Student: The surface this nanobody covers is a patch of helices and neighbouring strands on a STAS domain-containing protein from the TACK group.

The target sequence is: MSERRKVLIDVFPTGICGCGQRQSENIELFNLMREVKRDFEGKVELNIMDYGTHIDEALLRLNQILEASGKGRLIELGLGAQLFRSLIPLIAINGKIAFTTSVPSKEALYAKIREALMT

The starting nanobody is: QVQLQESGGGLVQTGGSLRLSCKASGRTSDIVLMAWSRQAPGKQREFVASIIIRDGETYYSGSVKGRFTVSRDNAKETVYLQMNDLKPEDSAVYYCAAILLVLEDDGYVVDAYWGRGTQVTVSS

Modelled complex:
């Protein structure tokens, strides 16, 4: 068994293109990610999307995650930006959607991370 | 499981109007986005319009912007497409789609359901 694989956590923040009053959710989310980085040092890899200069990379990564769920064709039909906005904030663990549309509790997030570390 | 039923299609003259309806039933609380697509004979299905359930924001393809309006009636689980100033190139089968976010054991799965379609024919 390989024992050195980190758990990959993709984080899609909320509130970039006119999403309005979601700044407090992003603050809550980033505070939670700081705690994750501290508490799981060396065990997780955080990939936090930056929509300002890297929106194309964020959409590509979302498409990869959705293809793992079997729905990549909808992105190709021009729904990508709409689907993206309907799903953020989103946290994927090892390429699967774990939390979406709201920031999870610390307890729920940590339970999912611990589950992923045990596999 | 979601079932979608489109209605309101028919034959109309150029410049006329039609209103399509799409009624959703089943697990409708999982729907995050509803959309309209269309397919003319010999062509690929193309996006027409969508509405995000959480905030009601709408999006339109360039070919229909300004002429079509998508809206939703939450109480009736129904999405509408108001089509004005219709042109012969709008002739197609119009499909309703619902995008669901379903919680499974390992996390969420994004799932899509499509209706059977309703024919819109715009005569010269």

How should I read the comparisons?

Tutor: Every structure and outcome here is a computational prediction, with no experimental measurement behind it. Each design adds a mutation to the best design so far, and only improvements carry forward. Residues are numbered sequentially along each chain, without an antibody numbering scheme.

Student: The binder's Val32, in CDR1, only grazes the target's Ser86. With isoleucine in place of Val32, is predicted binding up, down or flat?

Tutor: Up, by a lot, and Ile32 is kept. It lies at the edge of contact with the target's helical Leu83, Ser86 and Leu87, while the binder's Ile52 and Arg54 each give up a contact. The extra carbon may improve the fit against the helix, but such light contacts do not explain so large a gain.

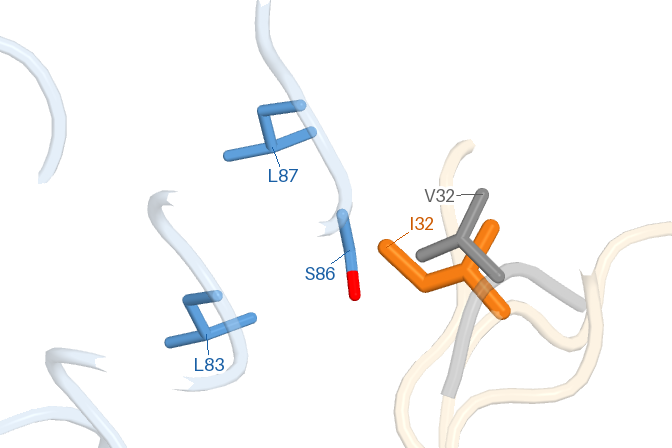
Isoleucine in place of Val32 near target Leu83, Ser86 and Leu87, with the old side chain gray, the new one orange and target residues blue. Each close-up shows one of several predicted models, with close polar atoms joined by dashes; only those that persist from model to model count as bonds in the text.

Student: In CDR3, Tyr108 pairs backbone to backbone with the target's Ile97 and rests on Ile97, Ala98 and Thr100. Which way does alanine in place of Tyr108 shift predicted affinity?

Tutor: Steeply downward. Alanine keeps the hydrogen bond and the packing with Ile97 but reaches neither Ala98 nor Thr100. Backbone pairing alone seems insufficient without a ring covering this strand.

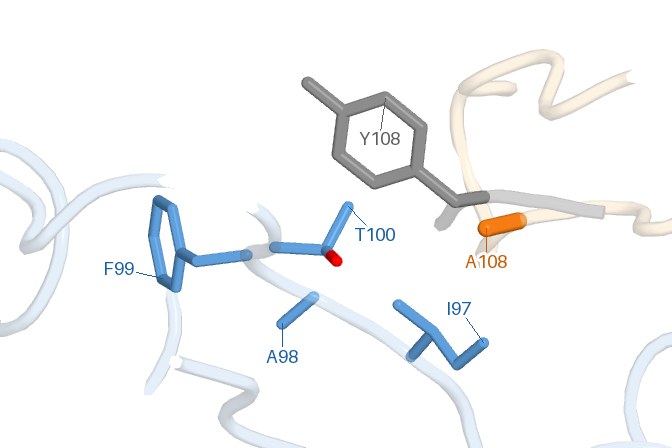
Alanine in place of Tyr108, with target Ile97, Ala98, Phe99 and Thr100.

Student: Asp105, also in CDR3, just brushes the target's Lys112. Does glutamate in place of Asp105 bind better or worse than the best design so far?

Tutor: Neither; predicted binding is about equal, so Asp105 stays. Glutamate has the same charge and, despite its length, still scarcely reaches Lys112, suggesting a peripheral position.

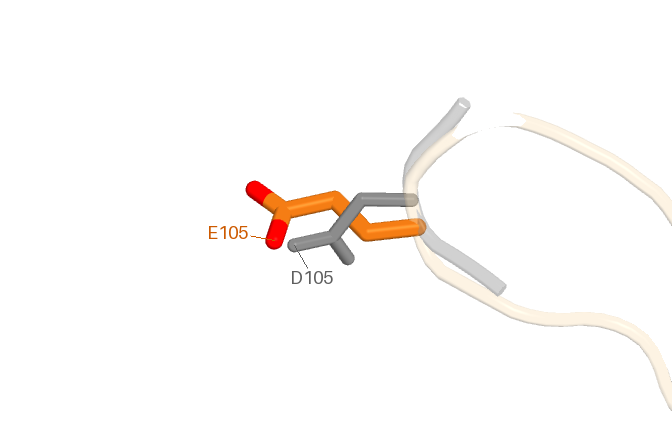
Glutamate in place of Asp105, with no target residue near enough to show.

Student: Val110 in CDR3 sits against the target's Leu66 and Leu87. Is aspartate in place of Val110 a gain or a loss?

Tutor: A large predicted loss. The binder can no longer be placed reliably, so its new contacts are unknown. Burying a charge between leucines probably costs it its water without supplying a polar partner.

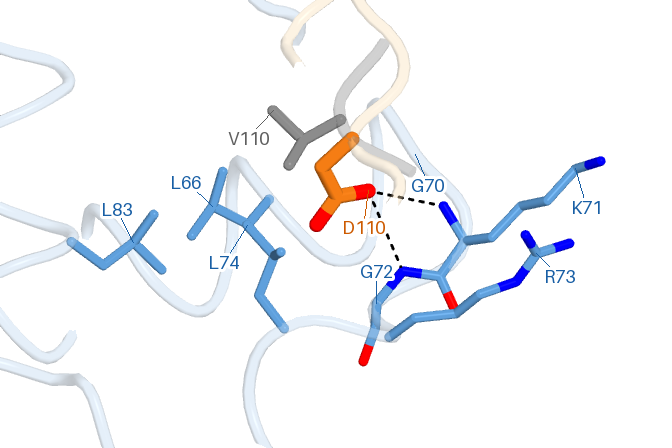
Aspartate in place of Val110, with target residues including Leu66, Lys71, Leu74 and Leu83.

Student: Tyr59 in CDR2 leans on the target's Gln82 and Arg85. Is binding gained or reduced with phenylalanine in place of Tyr59?

Tutor: Neither; computed binding is about unchanged, and tyrosine stays. Phenylalanine meets the same residues, which suggests that the ring does the packing and the hydroxyl adds little.

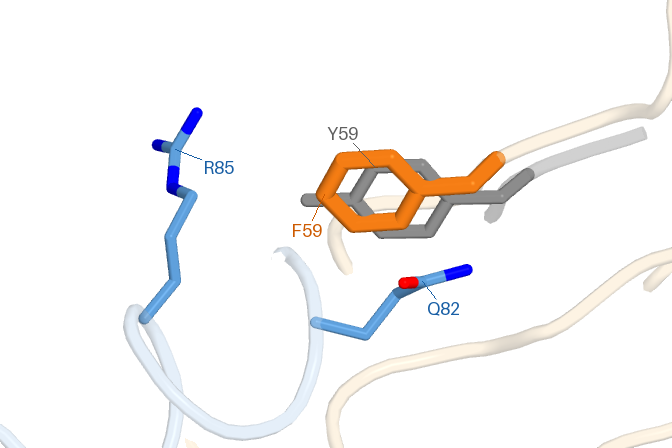
Phenylalanine in place of Tyr59, with target Gln82 and Arg85.

Student: Leu33 in CDR1 nestles against the target's Gln82 and Leu83. Up, down or flat for tryptophan in place of Leu33?

Tutor: Predicted binding is far down. Tryptophan touches the target's Leu79, Gln82 and Ser86 but leaves Leu83. Although some contacts form elsewhere, the binder's Ser50 loses its hydrogen bond to Gln82, and its Ile99 comes off the target's Leu74 and Leu79. The bulky ring probably disturbs the surrounding fit.

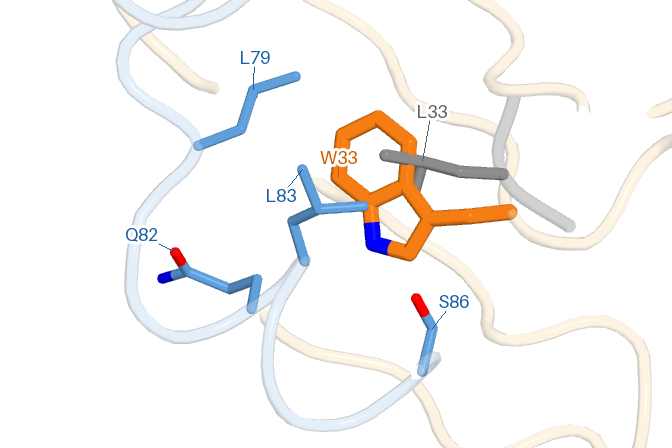
Tryptophan in place of Leu33, with target Leu79, Gln82, Leu83 and Ser86.

Student: Leu101 in CDR3 contacts the target's Leu87 and Thr100. In which direction does glutamine in place of Leu101 move affinity?

Tutor: Downward, by prediction. Glutamine forms a hydrogen bond to Thr100 but gives up leucine's packing, and the binder's Ser50 again loses its bond to the target's Gln82. The new polar bond apparently cannot repay the lost nonpolar contact.

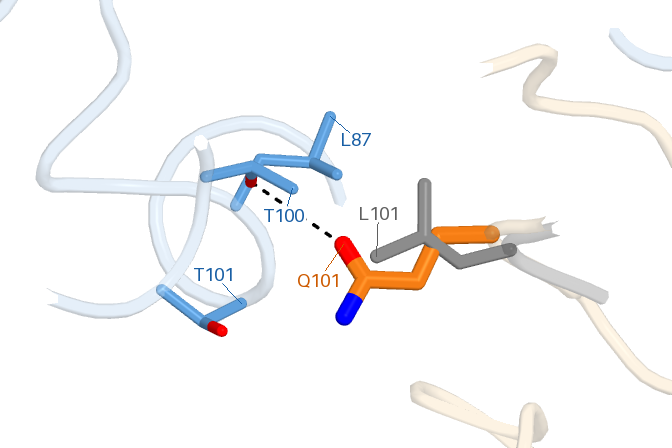
Glutamine in place of Leu101, with target Leu87, Thr100 and Thr101.

Student: Asp106 in CDR3 lies against the target's Lys96 and forms a salt bridge with it. Does tryptophan in place of Asp106 leave binding better or worse?

Tutor: Better, as modelled, and Trp106 is carried forward. The salt bridge goes, but tryptophan still rests on Lys96, and its backbone forms a hydrogen bond to the target's Lys112. The binder's Tyr108 also reaches the target's Phe99. A ring along lysine's carbon chain may be worth more than a charge pair that competes with water.

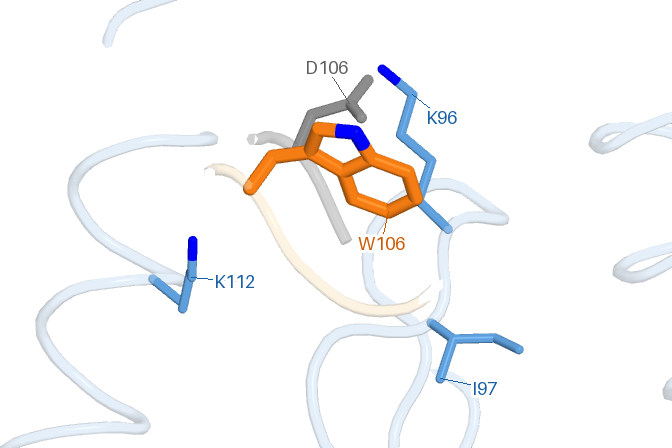
Tryptophan in place of Asp106, with target Lys96, Ile97 and Lys112.

Student: Ile52 in CDR2 touches the target's Arg85. Would you call phenylalanine in place of Ile52 a gain or a loss?

Tutor: A loss in predicted binding. The ring settles on the target's Gln82 and Ser86 instead. The binder loses hydrogen bonds from Ser50 to Gln82 and from Arg54 to the Arg85 backbone, so the larger side chain may be displacing its neighbours.

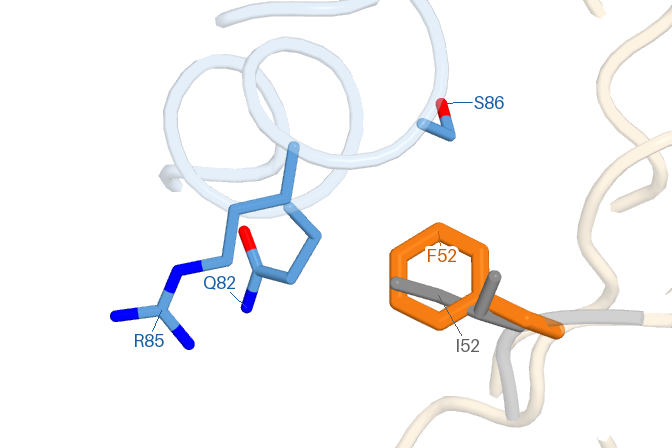
Phenylalanine in place of Ile52, with target Gln82, Arg85 and Ser86.

Student: The binder's Val110 still meets the target's Leu66 and Leu87. Is binding gained or reduced with isoleucine in place of Val110?

Tutor: Gained, in the prediction, so Ile110 is kept. It holds Leu87 but no longer presses on Leu66, and the binder's Glu57 picks up packing with the target's Arg85. A slightly larger nonpolar group may suit this leucine-rich spot, though the contacts alone do not account for the gain.

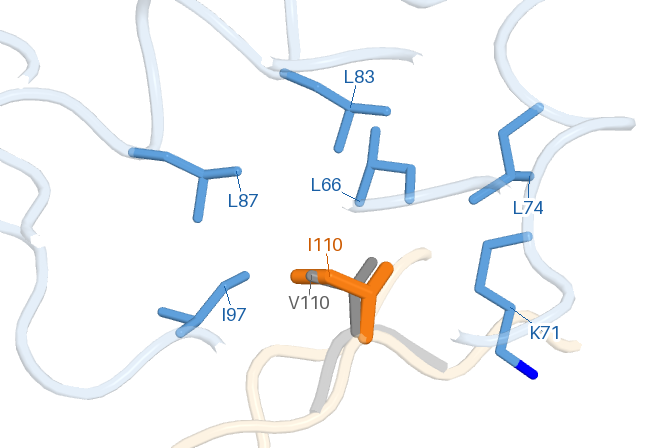
Isoleucine in place of Val110, with target residues including Leu66, Leu74, Leu83 and Leu87.

Student: Gly107 in CDR3 hardly meets the target's Ile97, Ala98 and Lys112. Does valine in place of Gly107 send binding up or down, or leave it flat?

Tutor: Down, as computed. Valine takes over the contact with the target's Lys96, while the binder's Trp106 moves from Lys96 onto Lys112. Glycine may allow a loop shape that seats the tryptophan better.

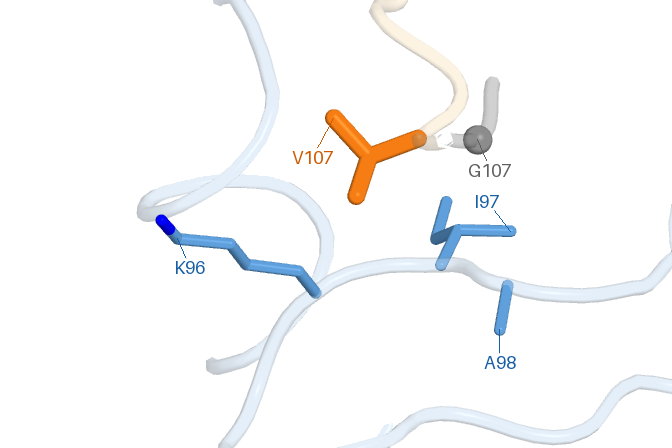
Valine in place of Gly107, with target Lys96, Ile97 and Ala98.

Student: The binder's Tyr108 now covers the target's Ile97, Ala98, Phe99 and Thr100, with its backbone bond intact. Which way does affinity go with arginine in place of Tyr108?

Tutor: It is expected to drop sharply. No dependable bound arrangement emerges from which to read contacts. Since alanine also fares badly, this strand likely favors a broad aromatic face, which a flexible, charged chain cannot supply.

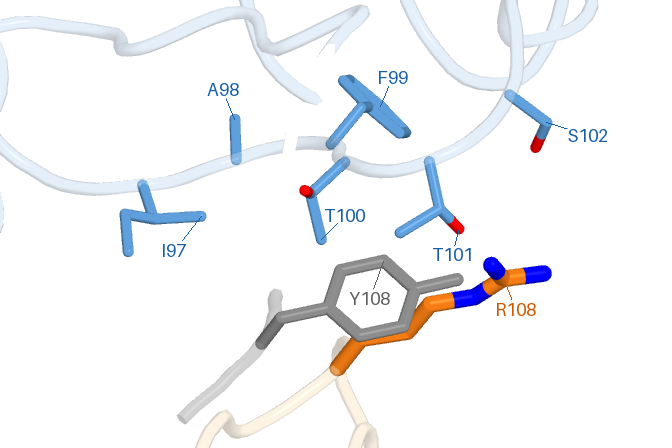
Arginine in place of Tyr108, with target residues including Ile97, Ala98, Phe99 and Thr100.

Student: The binder's Ile32 skims the target's Leu83, Ser86 and Leu87. Is leucine in place of Ile32 better or worse than the best design so far?

Tutor: Far worse for predicted binding. Leucine makes closer contact with Ser86 and Leu87, but the binder's Leu101 loses Leu87 and its Tyr108 loses the target's Phe99. Valine and isoleucine both branch next to the backbone; leucine branches farther out and may crowd CDR3 away from the target.

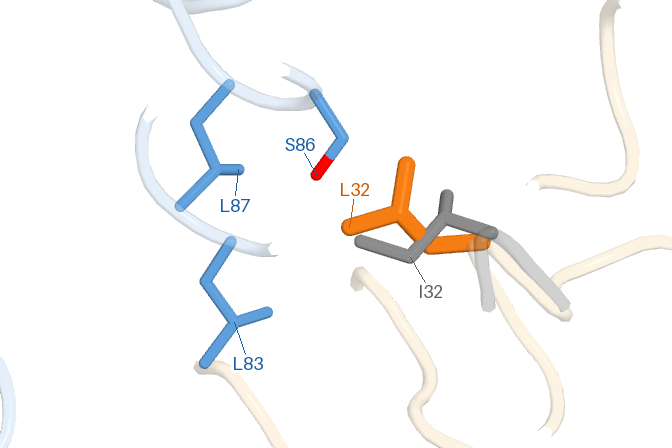
Leucine in place of Ile32, with target Leu83, Ser86 and Leu87.

Student: The binder's Leu33 now sits among the target's Leu79, Gln82 and Leu83. In your view, is arginine in place of Leu33 a gain or a loss?

Tutor: A heavy predicted loss, with the complex too uncertain to describe. A charge is probably unwelcome beside those leucines. Taken with tryptophan, this points to a site that is selective about both size and polarity.

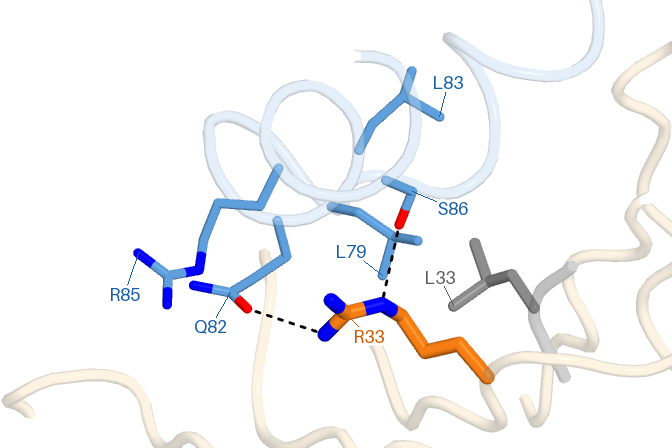
Arginine in place of Leu33, with target Leu79, Gln82, Leu83, Arg85 and Ser86.

Student: The binder's Gly107 remains in faint contact with the target's Ile97, Ala98 and Lys112. Is binding gained or reduced with isoleucine in place of Gly107?

Tutor: Modelled binding is reduced. Like valine, isoleucine lands on the target's Lys96, and the binder's Trp106 shifts to Lys112. The repeated pattern suggests that a branched side chain here competes with its neighbour.

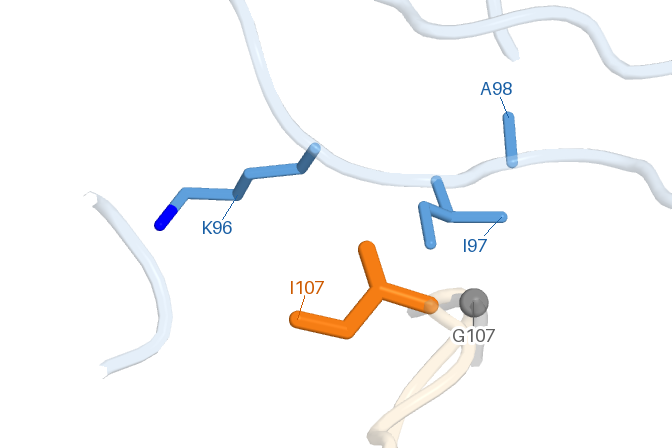
Isoleucine in place of Gly107, with target Lys96, Ile97 and Ala98.

Student: The binder's Tyr59 now rests on the target's Gln82. Up, down or flat with arginine in place of Tyr59?

Tutor: Predicted binding goes a long way down. Arginine keeps Gln82 and adds a hydrogen bond to the backbone of the target's Gly78, but the binder's Leu33 parts from the target's Gln82 and Leu83. As phenylalanine is tolerated, a ring here may help keep that nearby packing in place.

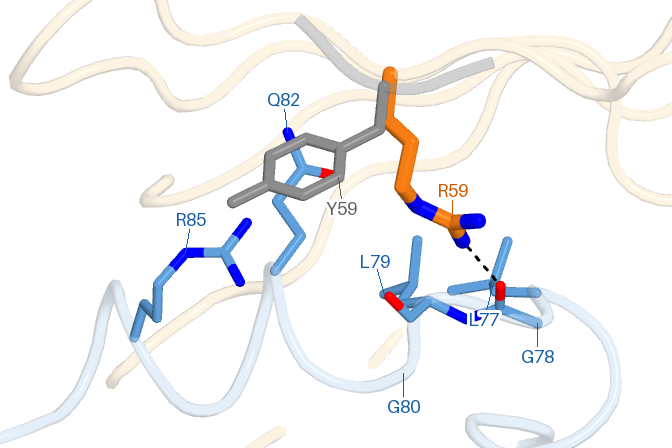
Arginine in place of Tyr59, with target residues including Gly78, Leu79, Gln82 and Arg85.

Student: Which design is best overall?

Tutor: The one with isoleucine in place of Val32, tryptophan in place of Asp106 and isoleucine in place of Val110. It is predicted to bind far better than the starting nanobody, and its interface is modelled with confidence.

Its sequence is: QVQLQESGGGLVQTGGSLRLSCKASGRTSDIILMAWSRQAPGKQREFVASIIIRDGETYYSGSVKGRFTVSRDNAKETVYLQMNDLKPEDSAVYYCAAILLVLEDWGYVIDAYWGRGTQVTVSS

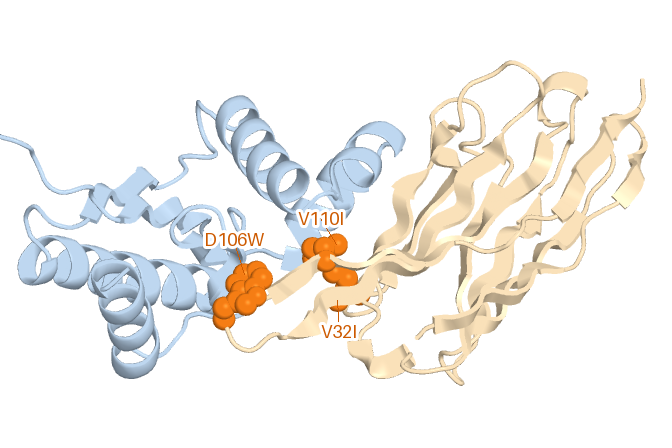
The whole final complex, with the target pale blue, the binder pale orange and the side chains that differ from the start as orange spheres.

Student: So what does this target want from a binder?

Tutor: Against its helices, the predictions favor medium-sized nonpolar side chains of particular shapes: the binder's Ile32, Leu33, Leu101 and Ile110. Along the target's strand from Lys96 to Thr100, they favor the binder's aromatic Trp106 and Tyr108, with Gly107 between them. Around the target's Gln82 and Arg85, they favor the binder's Ile52 and a ring at position 59, alongside polar contacts from its Ser50, Arg54 and Asp55.

In the binder, they argue against arginine at 33, 59 or 108, aspartate at 110, glutamine at 101 and removal of the ring at 108. They also disfavor extra bulk at 33, 52 or 107, and leucine at 32. A new contact tends not to pay when it costs the packing and hydrogen bonds already around it.